The starting design is a 122-residue nanobody aimed at a CRM domain-containing protein from an endosymbiont of Galathealinum brachiosum.

Target: MPLSKPQMKHLVSLTHNLKAVIMIGQNGLTENILKELEIALDFHELVKIKIASGDKGTLNQIIEQLIHKTSAEKVKAIGKTLTLFRRNTQKPKIDLPKR

Starting binder: QVQLQESGGGLVQAGGSLRLSCAASGTTSDIIAMGWYRQAPGKERELVAGIYLERYTKYADSVKGRFTISRDNAKNTVYLQMNSLKPEDTAVYYCAVSEYFSFLFSGEYLYWGQGTQVTVSS

Computed backbone of the complex, before any changes:
Amino acid sequence: MPLSKPQMKHLVSLTHNLKAVIMIGQNGLTENILKELEIALDFHELVKIKIASGDKGTLNQIIEQLIHKTSAEKVKAIGKTLTLFRRNTQKPKIDLPKR
Amino acid sequence: QVQLQESGGGLVQAGGSLRLSCAASGTTSDIIAMGWYRQAPGKERELVAGIYLERYTKYADSVKGRFTISRDNAKNTVYLQMNSLKPEDTAVYYCAVSEYFSFLFSGEYLYWGQGTQVTVSS
Repeated sequence: MPLSKPQMKHLVSLTHNLKAVIMIGQNGLTENILKELEIALDFHELVKIKIASGDKGTLNQIIEQLIHKTSAEKVKAIGKTLTLFRRNTQKPKIDLPKR
Repeated sequence: QVQLQESGGGLVQAGGSLRLSCAASGTTSDIIAMGWYRQAPGKERELVAGIYLERYTKYADSVKGRFTISRDNAKNTVYLQMNSLKPEDTAVYYCAVSEYFSFLFSGEYLYWGQGTQVTVSS
């Protein structure tokens, strides 16, 4: 079920103090990093990713791959950081406002 | 700015057990992943076991069922219980910690200990 506008606004507000726990370095997006991100999303729901790869074209391709492969919602992308959200319906972590 | 102190290595007979410990000190508030790598002479350093936030663990296939990783967050200490040791487990064992989850699979952005020798005789 897609996020409502109030829910997305709430998630965006949480990104200010969020620490990145995934780093994608010069080797780009690998299967190992994807496995790590899947676990982090299940564990935290809201995950900030630092993408220290090359140019802007590569950055955008990595962002598109991450969203596609995880089915997560893009909450914020600014500079070399990306914040994704994916609800864990079994063990919800973040309180979301009503739809 | 993180310092790691390993202990517990040594010489042991095949079939025996050892328990490695690694205490982290310094700027430890950002550490979310801890683990153990090993390196035998002439071989690449390989992940043995890792733990993320006390709950997610990963083991090398060669040690599954024999080794157990655990963590004491109050002491910023990670342990490796090594049972049923084999001569092929002989290596220098390195403690590693990371601010990032990517440590457990990708092996990047790690702080490393100095290493402790484990020798398993037949």

The binder's CDR3 loop makes most of the contact. Its Tyr100 lies along target residues Ala20 to Met23, while its Phe101 and Phe105 meet a target helix around Glu36 and Ile39. CDR2 sits farther along that helix, and CDR1 touches target Lys19 and Val21. Numbering is sequential, not by antibody convention.

However plausible, all structures and outcomes here are computed, not measured. Each mutant is compared with the reference, the best design so far.

## Mutant 1

Q: Binder Phe101 touches target Ile22, Glu36 and Ile39, and binder Phe105 lies along the helix. May I ask whether F101L with F105H loosens the hold?

A: No, the predicted hold is firmer, and this becomes the reference. Leu101 keeps a backbone hydrogen bond to target Val21, His105 only grazes target Glu36, and binder Tyr109 reaches target Gly25. Leucine may fit better between strand and helix, though neither change is tested alone.

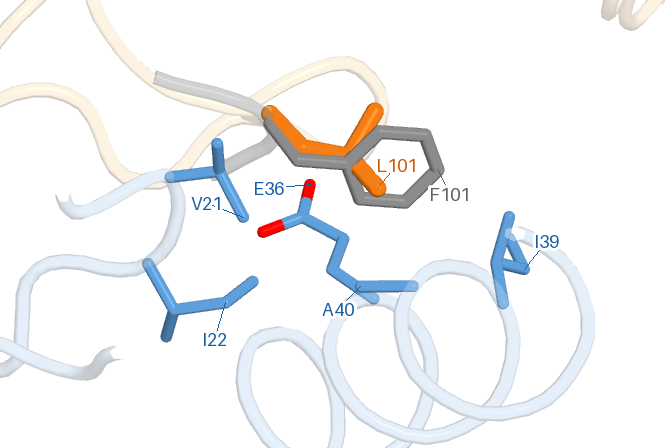
F101L near target Val21, Glu36 and Ile39, with the old side chain gray, the new orange and target residues blue. These views use one predicted model apiece and draw its polar contacts as dashes; only those that persist from model to model count as bonds in the text.

## Mutant 2

Q: Binder Leu104 hydrogen-bonds through its backbone to target Asn32 and Glu36, while Leu53 and Ser106 only brush the target. Suppose L53P, L104S and S106A are present. Is this a poorer binder?

A: Yes, a far poorer one by prediction. No reliable pose emerges. Serine may be too small to replace leucine against the helix, and proline could distort CDR2.

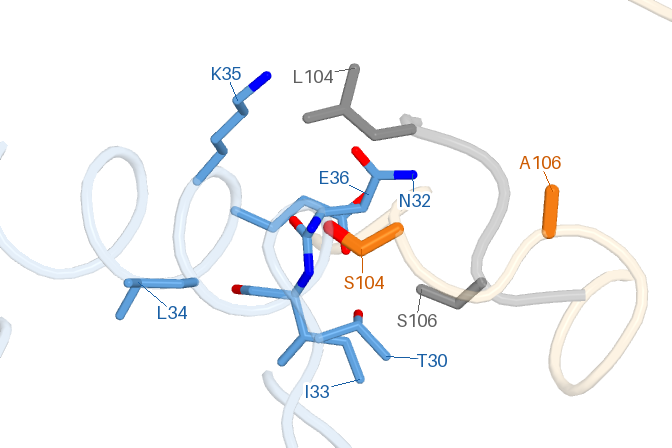
L104S and S106A, overlaid on the reference pose near target Asn32 and Glu36.

## Mutant 3

Q: Binder Tyr100 covers target Ala20 to Met23, and Phe103's backbone bonds to target Glu36. What would you expect from Y100R with F103D?

A: Expect much weaker binding. The binder's placement becomes uncertain, perhaps because charged arginine suits that nonpolar stretch poorly, or because target Glu36 repels aspartate.

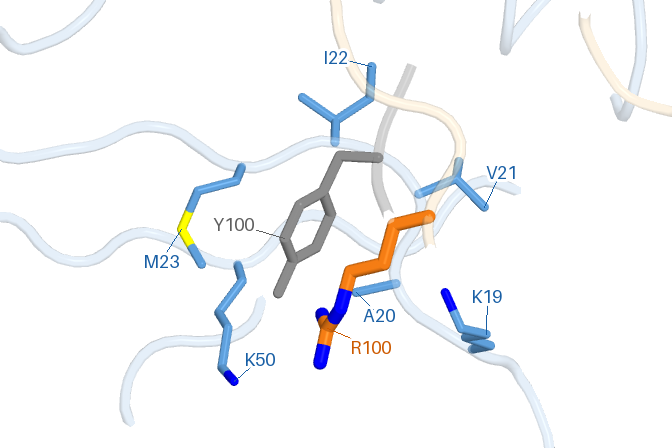
Y100R, overlaid on the reference pose near target Ala20 to Met23.

## Mutant 4

Q: Binder Leu101, Ser102 and Phe103 all meet target Glu36, the serine only lightly. What is the expected affinity change for L101I, S102D and F103Y?

A: A large predicted decrease, with no dependable pose. Isoleucine's branching near the backbone might disturb the bond to target Val21, while aspartate brings like charges together.

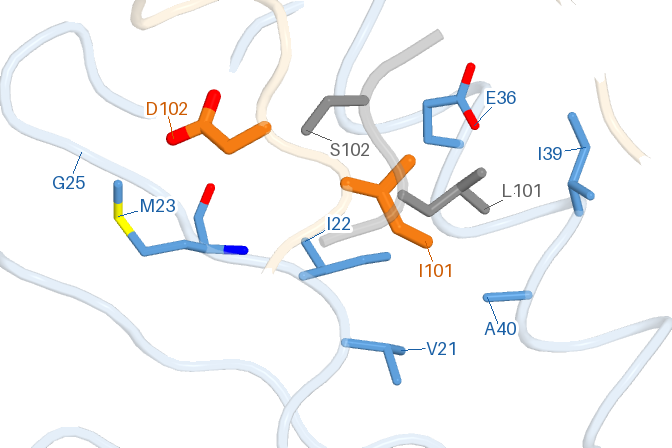
L101I and S102D beside target Val21, Glu36 and Ile39.

## Mutant 5

Q: Binder Glu99 makes a backbone bond to target Lys19, and Leu104 rests on the target helix. Does E99F with L104P reduce the hold?

A: Yes, the modelled hold drops sharply, and the pose is unresolved. Proline lacks a backbone NH and restricts the loop, which could disrupt its bonds to the helix.

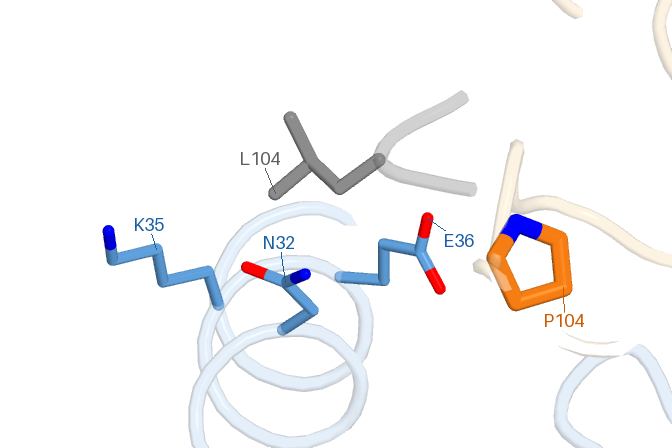
L104P, overlaid on the reference pose near target Asn32, Lys35 and Glu36.

## Mutant 6

Q: Binder Arg55 leans on target Phe43, and Leu101 on target Glu36 and Ile39. With R55E and L101A, would the binder be poorer?

A: Yes, it is predicted to be far poorer. Glu55 still meets target Phe43. Ala101 keeps its backbone bond but loses the helix, suggesting alanine is too short, although Glu55 may share the blame.

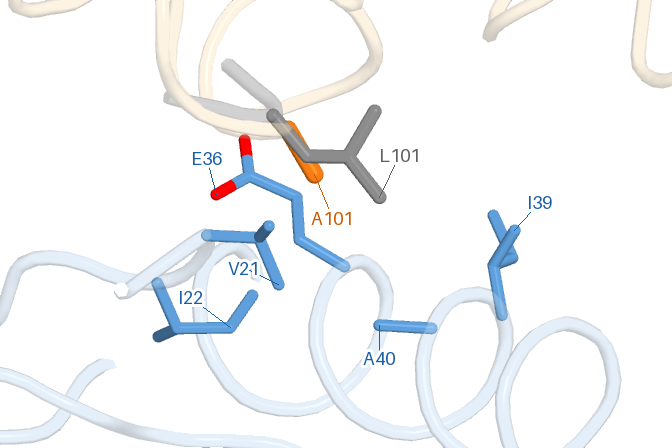
L101A beside target Val21, Glu36 and Ile39.

## Mutant 7

Q: Binder Asp30 touches target Lys19, while Phe103 and Glu108 hydrogen-bond to target Glu36 and Asn27, respectively. What should we expect from D30Y, F103Y and E108G?

A: Expect far weaker binding, with no convincing placement. Glycine cannot make glutamate's side-chain bonds, and tyrosine gives up a possible attraction to target Lys19. Either could matter.

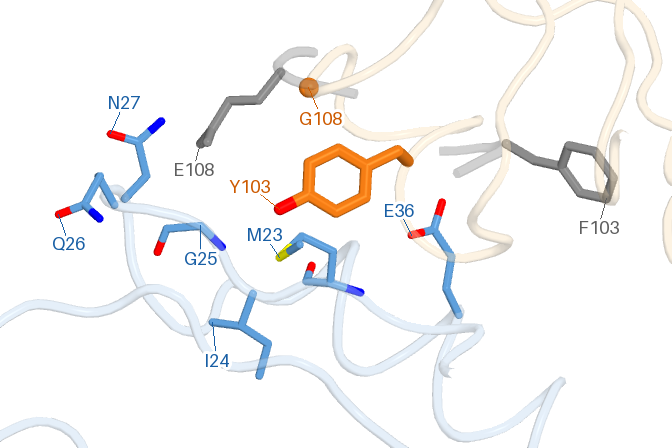
F103Y and E108G, overlaid on the reference pose near target Asn27 and Glu36.

## Mutant 8

Q: Binder Tyr100 lines the target's nonpolar stretch, and Phe103 bonds to target Glu36. How is affinity expected to change with Y100F and F103S?

A: Computed affinity falls steeply. Phe100 keeps tyrosine's contacts, but Ser103 makes no lasting ones, and the pose shifts, costing CDR2 contacts with target Phe43 and His44. The lost hydroxyl or the lost ring may help position the binder.

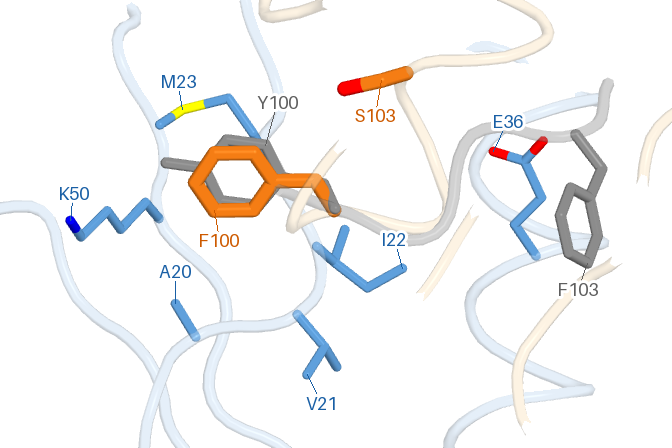
Y100F and F103S beside target Ala20 to Met23 and Glu36.

## Mutant 9

Q: Binder Ile32 and Tyr100 both touch target Val21, and Glu108 bonds to target Asn27. Do I32S, Y100G and E108W weaken the grip?

A: Yes, the predicted grip is much weaker. No clear pose is found, plausibly because two side chains covering the nonpolar stretch shrink at once.

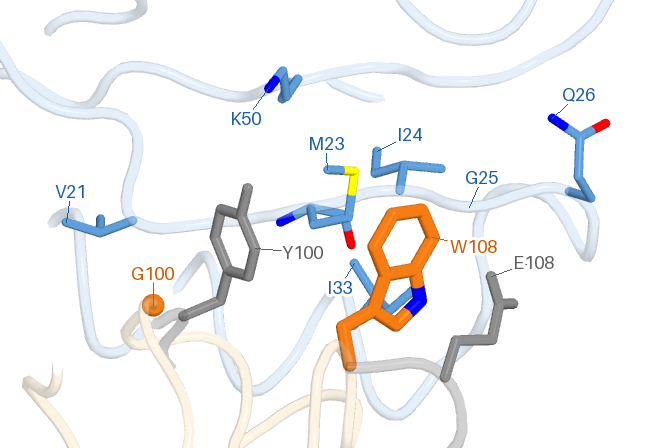
Y100G and E108W, overlaid on the reference pose near target Val21, Met23 and Gly25.

## Mutant 10

Q: Binder Tyr56 and Leu104 touch the target helix, and Tyr100 its neighboring strand. Suppose we have Y56F, Y100G and L104P. Is binding poorer?

A: Yes, far poorer in the prediction, which settles on no firm pose. Y56F removes only a hydroxyl, so the drastic CDR3 changes seem likelier causes.

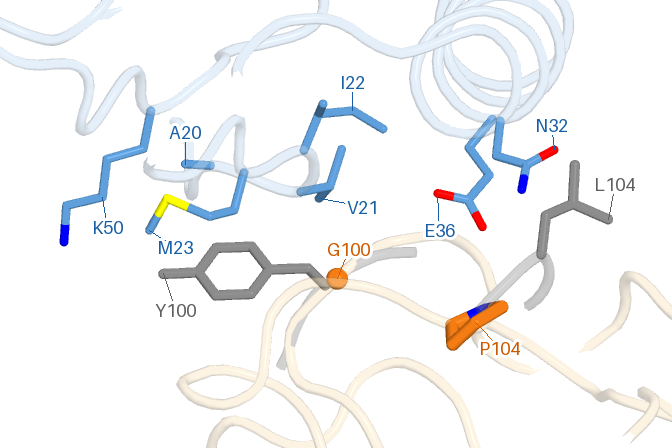
Y100G and L104P, overlaid on the reference pose near target Val21, Asn32 and Glu36.

## Mutant 11

Q: Binder Arg55 contacts target Phe43, and Ser106 skims target Ile33 and Glu36. What would you expect of R55P with S106D?

A: Expect much weaker binding. Pro55 hardly reaches target Phe43, Asp106 makes only glancing contacts, and binder Leu104 loses its bond to target Glu36. Charge repulsion and a constrained CDR2 may outweigh packing gained elsewhere.

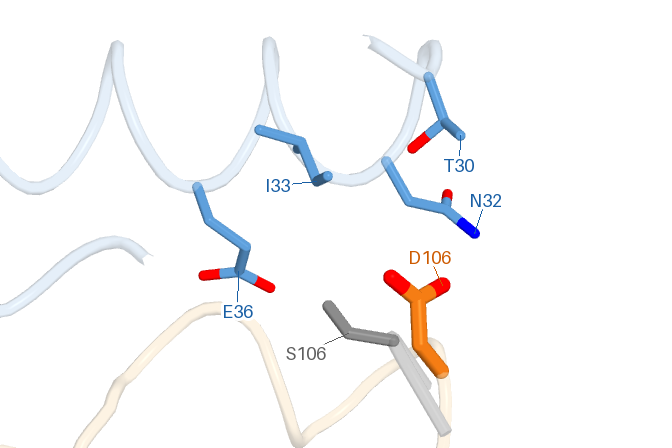
S106D beside target Thr30, Asn32, Ile33 and Glu36.

## Mutant 12

Q: Binder Tyr100 lies on the target strand, and Leu104 on the helix. What affinity change is expected for just Y100G and L104P?

A: A large predicted decrease, again without a trustworthy pose. The pair is damaging even without Y56F, probably through lost packing or altered loop shape.

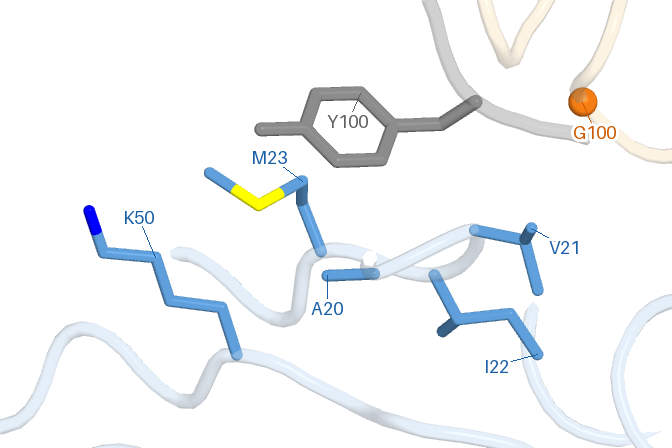
Y100G beside target Ala20 to Met23.

## Mutant 13

Q: Binder Arg55 rests on target Phe43, while binder Lys58 has no regular partner on the target. Does R55L with K58M reduce the hold?

A: No, the modelled hold becomes firmer, and both changes join the reference. Leu55 stays on target Phe43, now joined by binder Tyr56, and Leu101 gains target Ile22. Nonpolar leucine plausibly suits the aromatic ring. Met58 makes no steady contact, so its share is unclear.

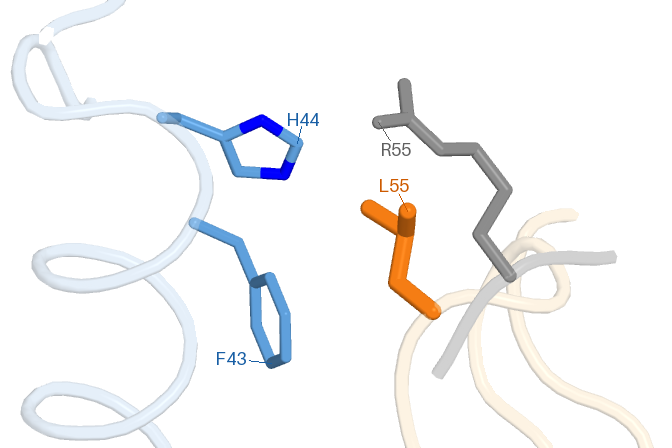
R55L beside target Phe43 and His44.

## Mutant 14

Q: Binder Leu55 meets target Phe43, and Glu99 bonds to target Lys19. Suppose L55Y and E99T are added. Is the binder poorer?

A: Yes, predicted binding is far poorer. Tyr55 still contacts target Phe43, but Thr99 loses the bond and merely brushes target Ala20. That loss, or tyrosine's bulk, could be responsible.

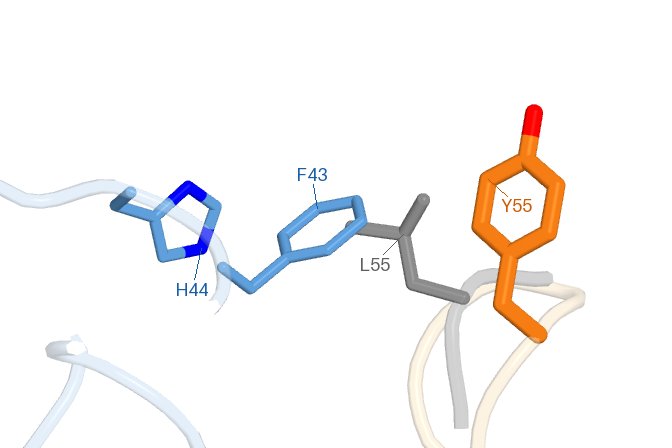
L55Y beside target Phe43 and His44.

## Mutant 15

Q: Binder His105 now touches target Ile33 and bonds to target Glu36, while binder Thr28 and Thr57 make no lasting contact. What would you expect from T28I, T57I and H105F?

A: Expect stronger binding, making this the reference. The restored Phe105 lies against target Asn32, Lys35, Glu36 and Ile39. Binder Phe105 and Ser106 gain backbone bonds to the helix as Phe103 and Leu104 each lose one. Broader helix coverage may explain the gain, though the isoleucines, still without steady contacts, could contribute indirectly.

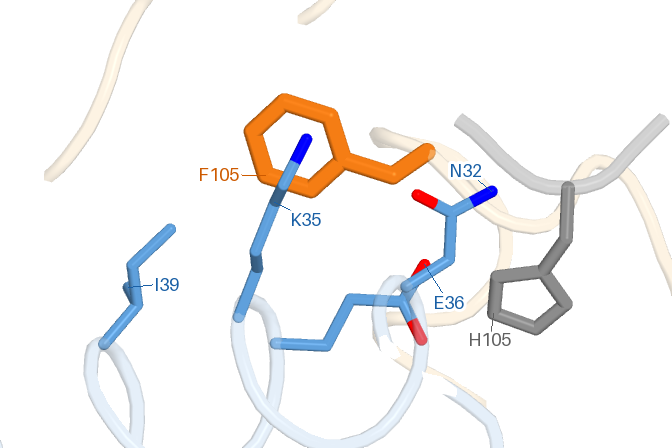
H105F near target Asn32, Lys35, Glu36 and Ile39, with the old binder overlaid on the new pose.

## Mutant 16

Q: Binder Tyr56 spans target Ile39 and Phe43, and Ser102 grazes target Glu36. What is the expected affinity change for Y56G with S102D?

A: A steep computed decrease, leaving the pose uncertain. Glycine presumably uncovers the helix's nonpolar patch, and target Glu36 may repel the aspartate.

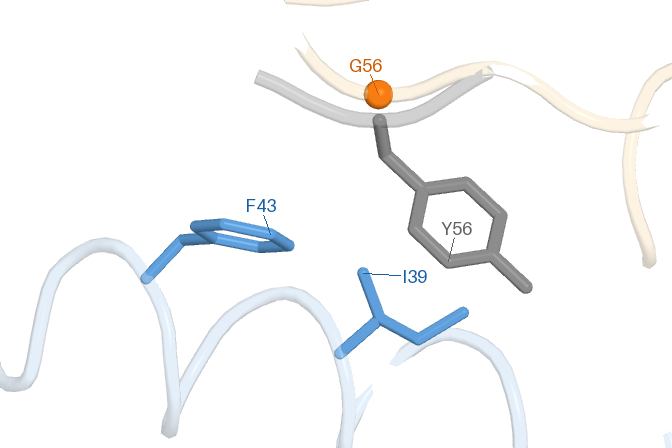
Y56G, overlaid on the reference pose near target Ile39 and Phe43.

## Mutant 17

Q: Binder Tyr56 covers the target's helical patch, and Tyr100 its strand. Do Y56R and Y100S loosen the hold?

A: Yes, the predicted hold is greatly reduced. No reliable placement remains, probably because two nonpolar surfaces lose their aromatic partners.

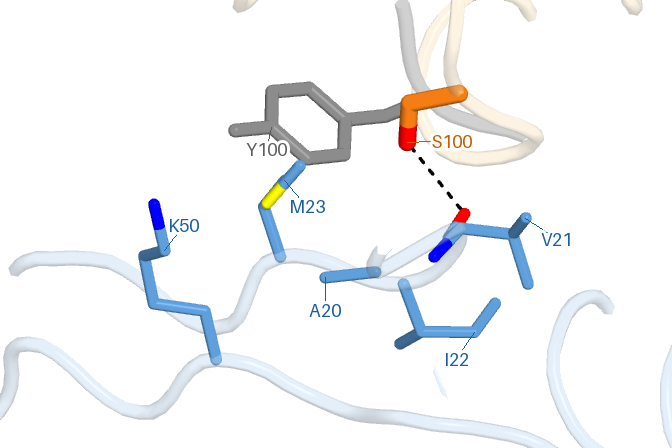
Y100S beside target Ala20 to Met23.

## The overall picture

Mutant 15 is the best design, predicted to bind far better than the start. It carries T28I, R55L, T57I, K58M and F101L, with position 105 back to phenylalanine.

Final binder: QVQLQESGGGLVQAGGSLRLSCAASGTISDIIAMGWYRQAPGKERELVAGIYLELYIMYADSVKGRFTISRDNAKNTVYLQMNSLKPEDTAVYYCAVSEYLSFLFSGEYLYWGQGTQVTVSS

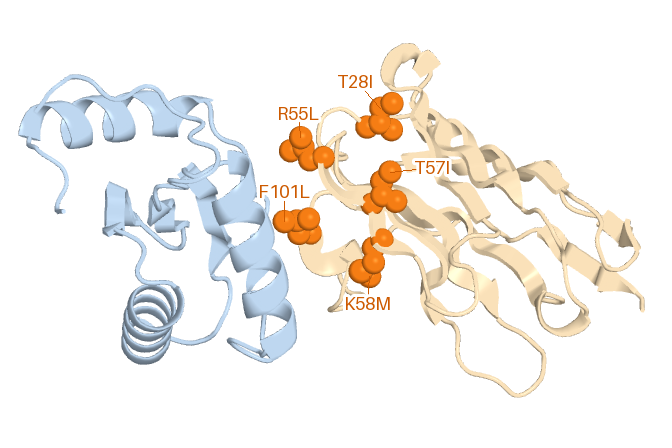
The final complex, with the target pale blue, the binder pale orange and side chains that differ from the start as orange spheres.

Every mutant combines changes, so preferences at single positions are inferences. Along the target strand, the predictions favor an aromatic Tyr100, plus Leu101, which bonds through its backbone to target Val21 and reaches the helix. On that helix they favor nonpolar cover: binder Phe105 near target Ile39, and Leu55 and Tyr56 around target Phe43. Polar partners complete the interface, with binder Tyr52, Ser106 and Glu108 hydrogen-bonding to target His44, Glu36 and Asn27, respectively.

The predictions argue against small or charged residues at binder positions 56 and 100, alanine at 101, prolines in the contacting loops, and new acidic side chains near target Glu36.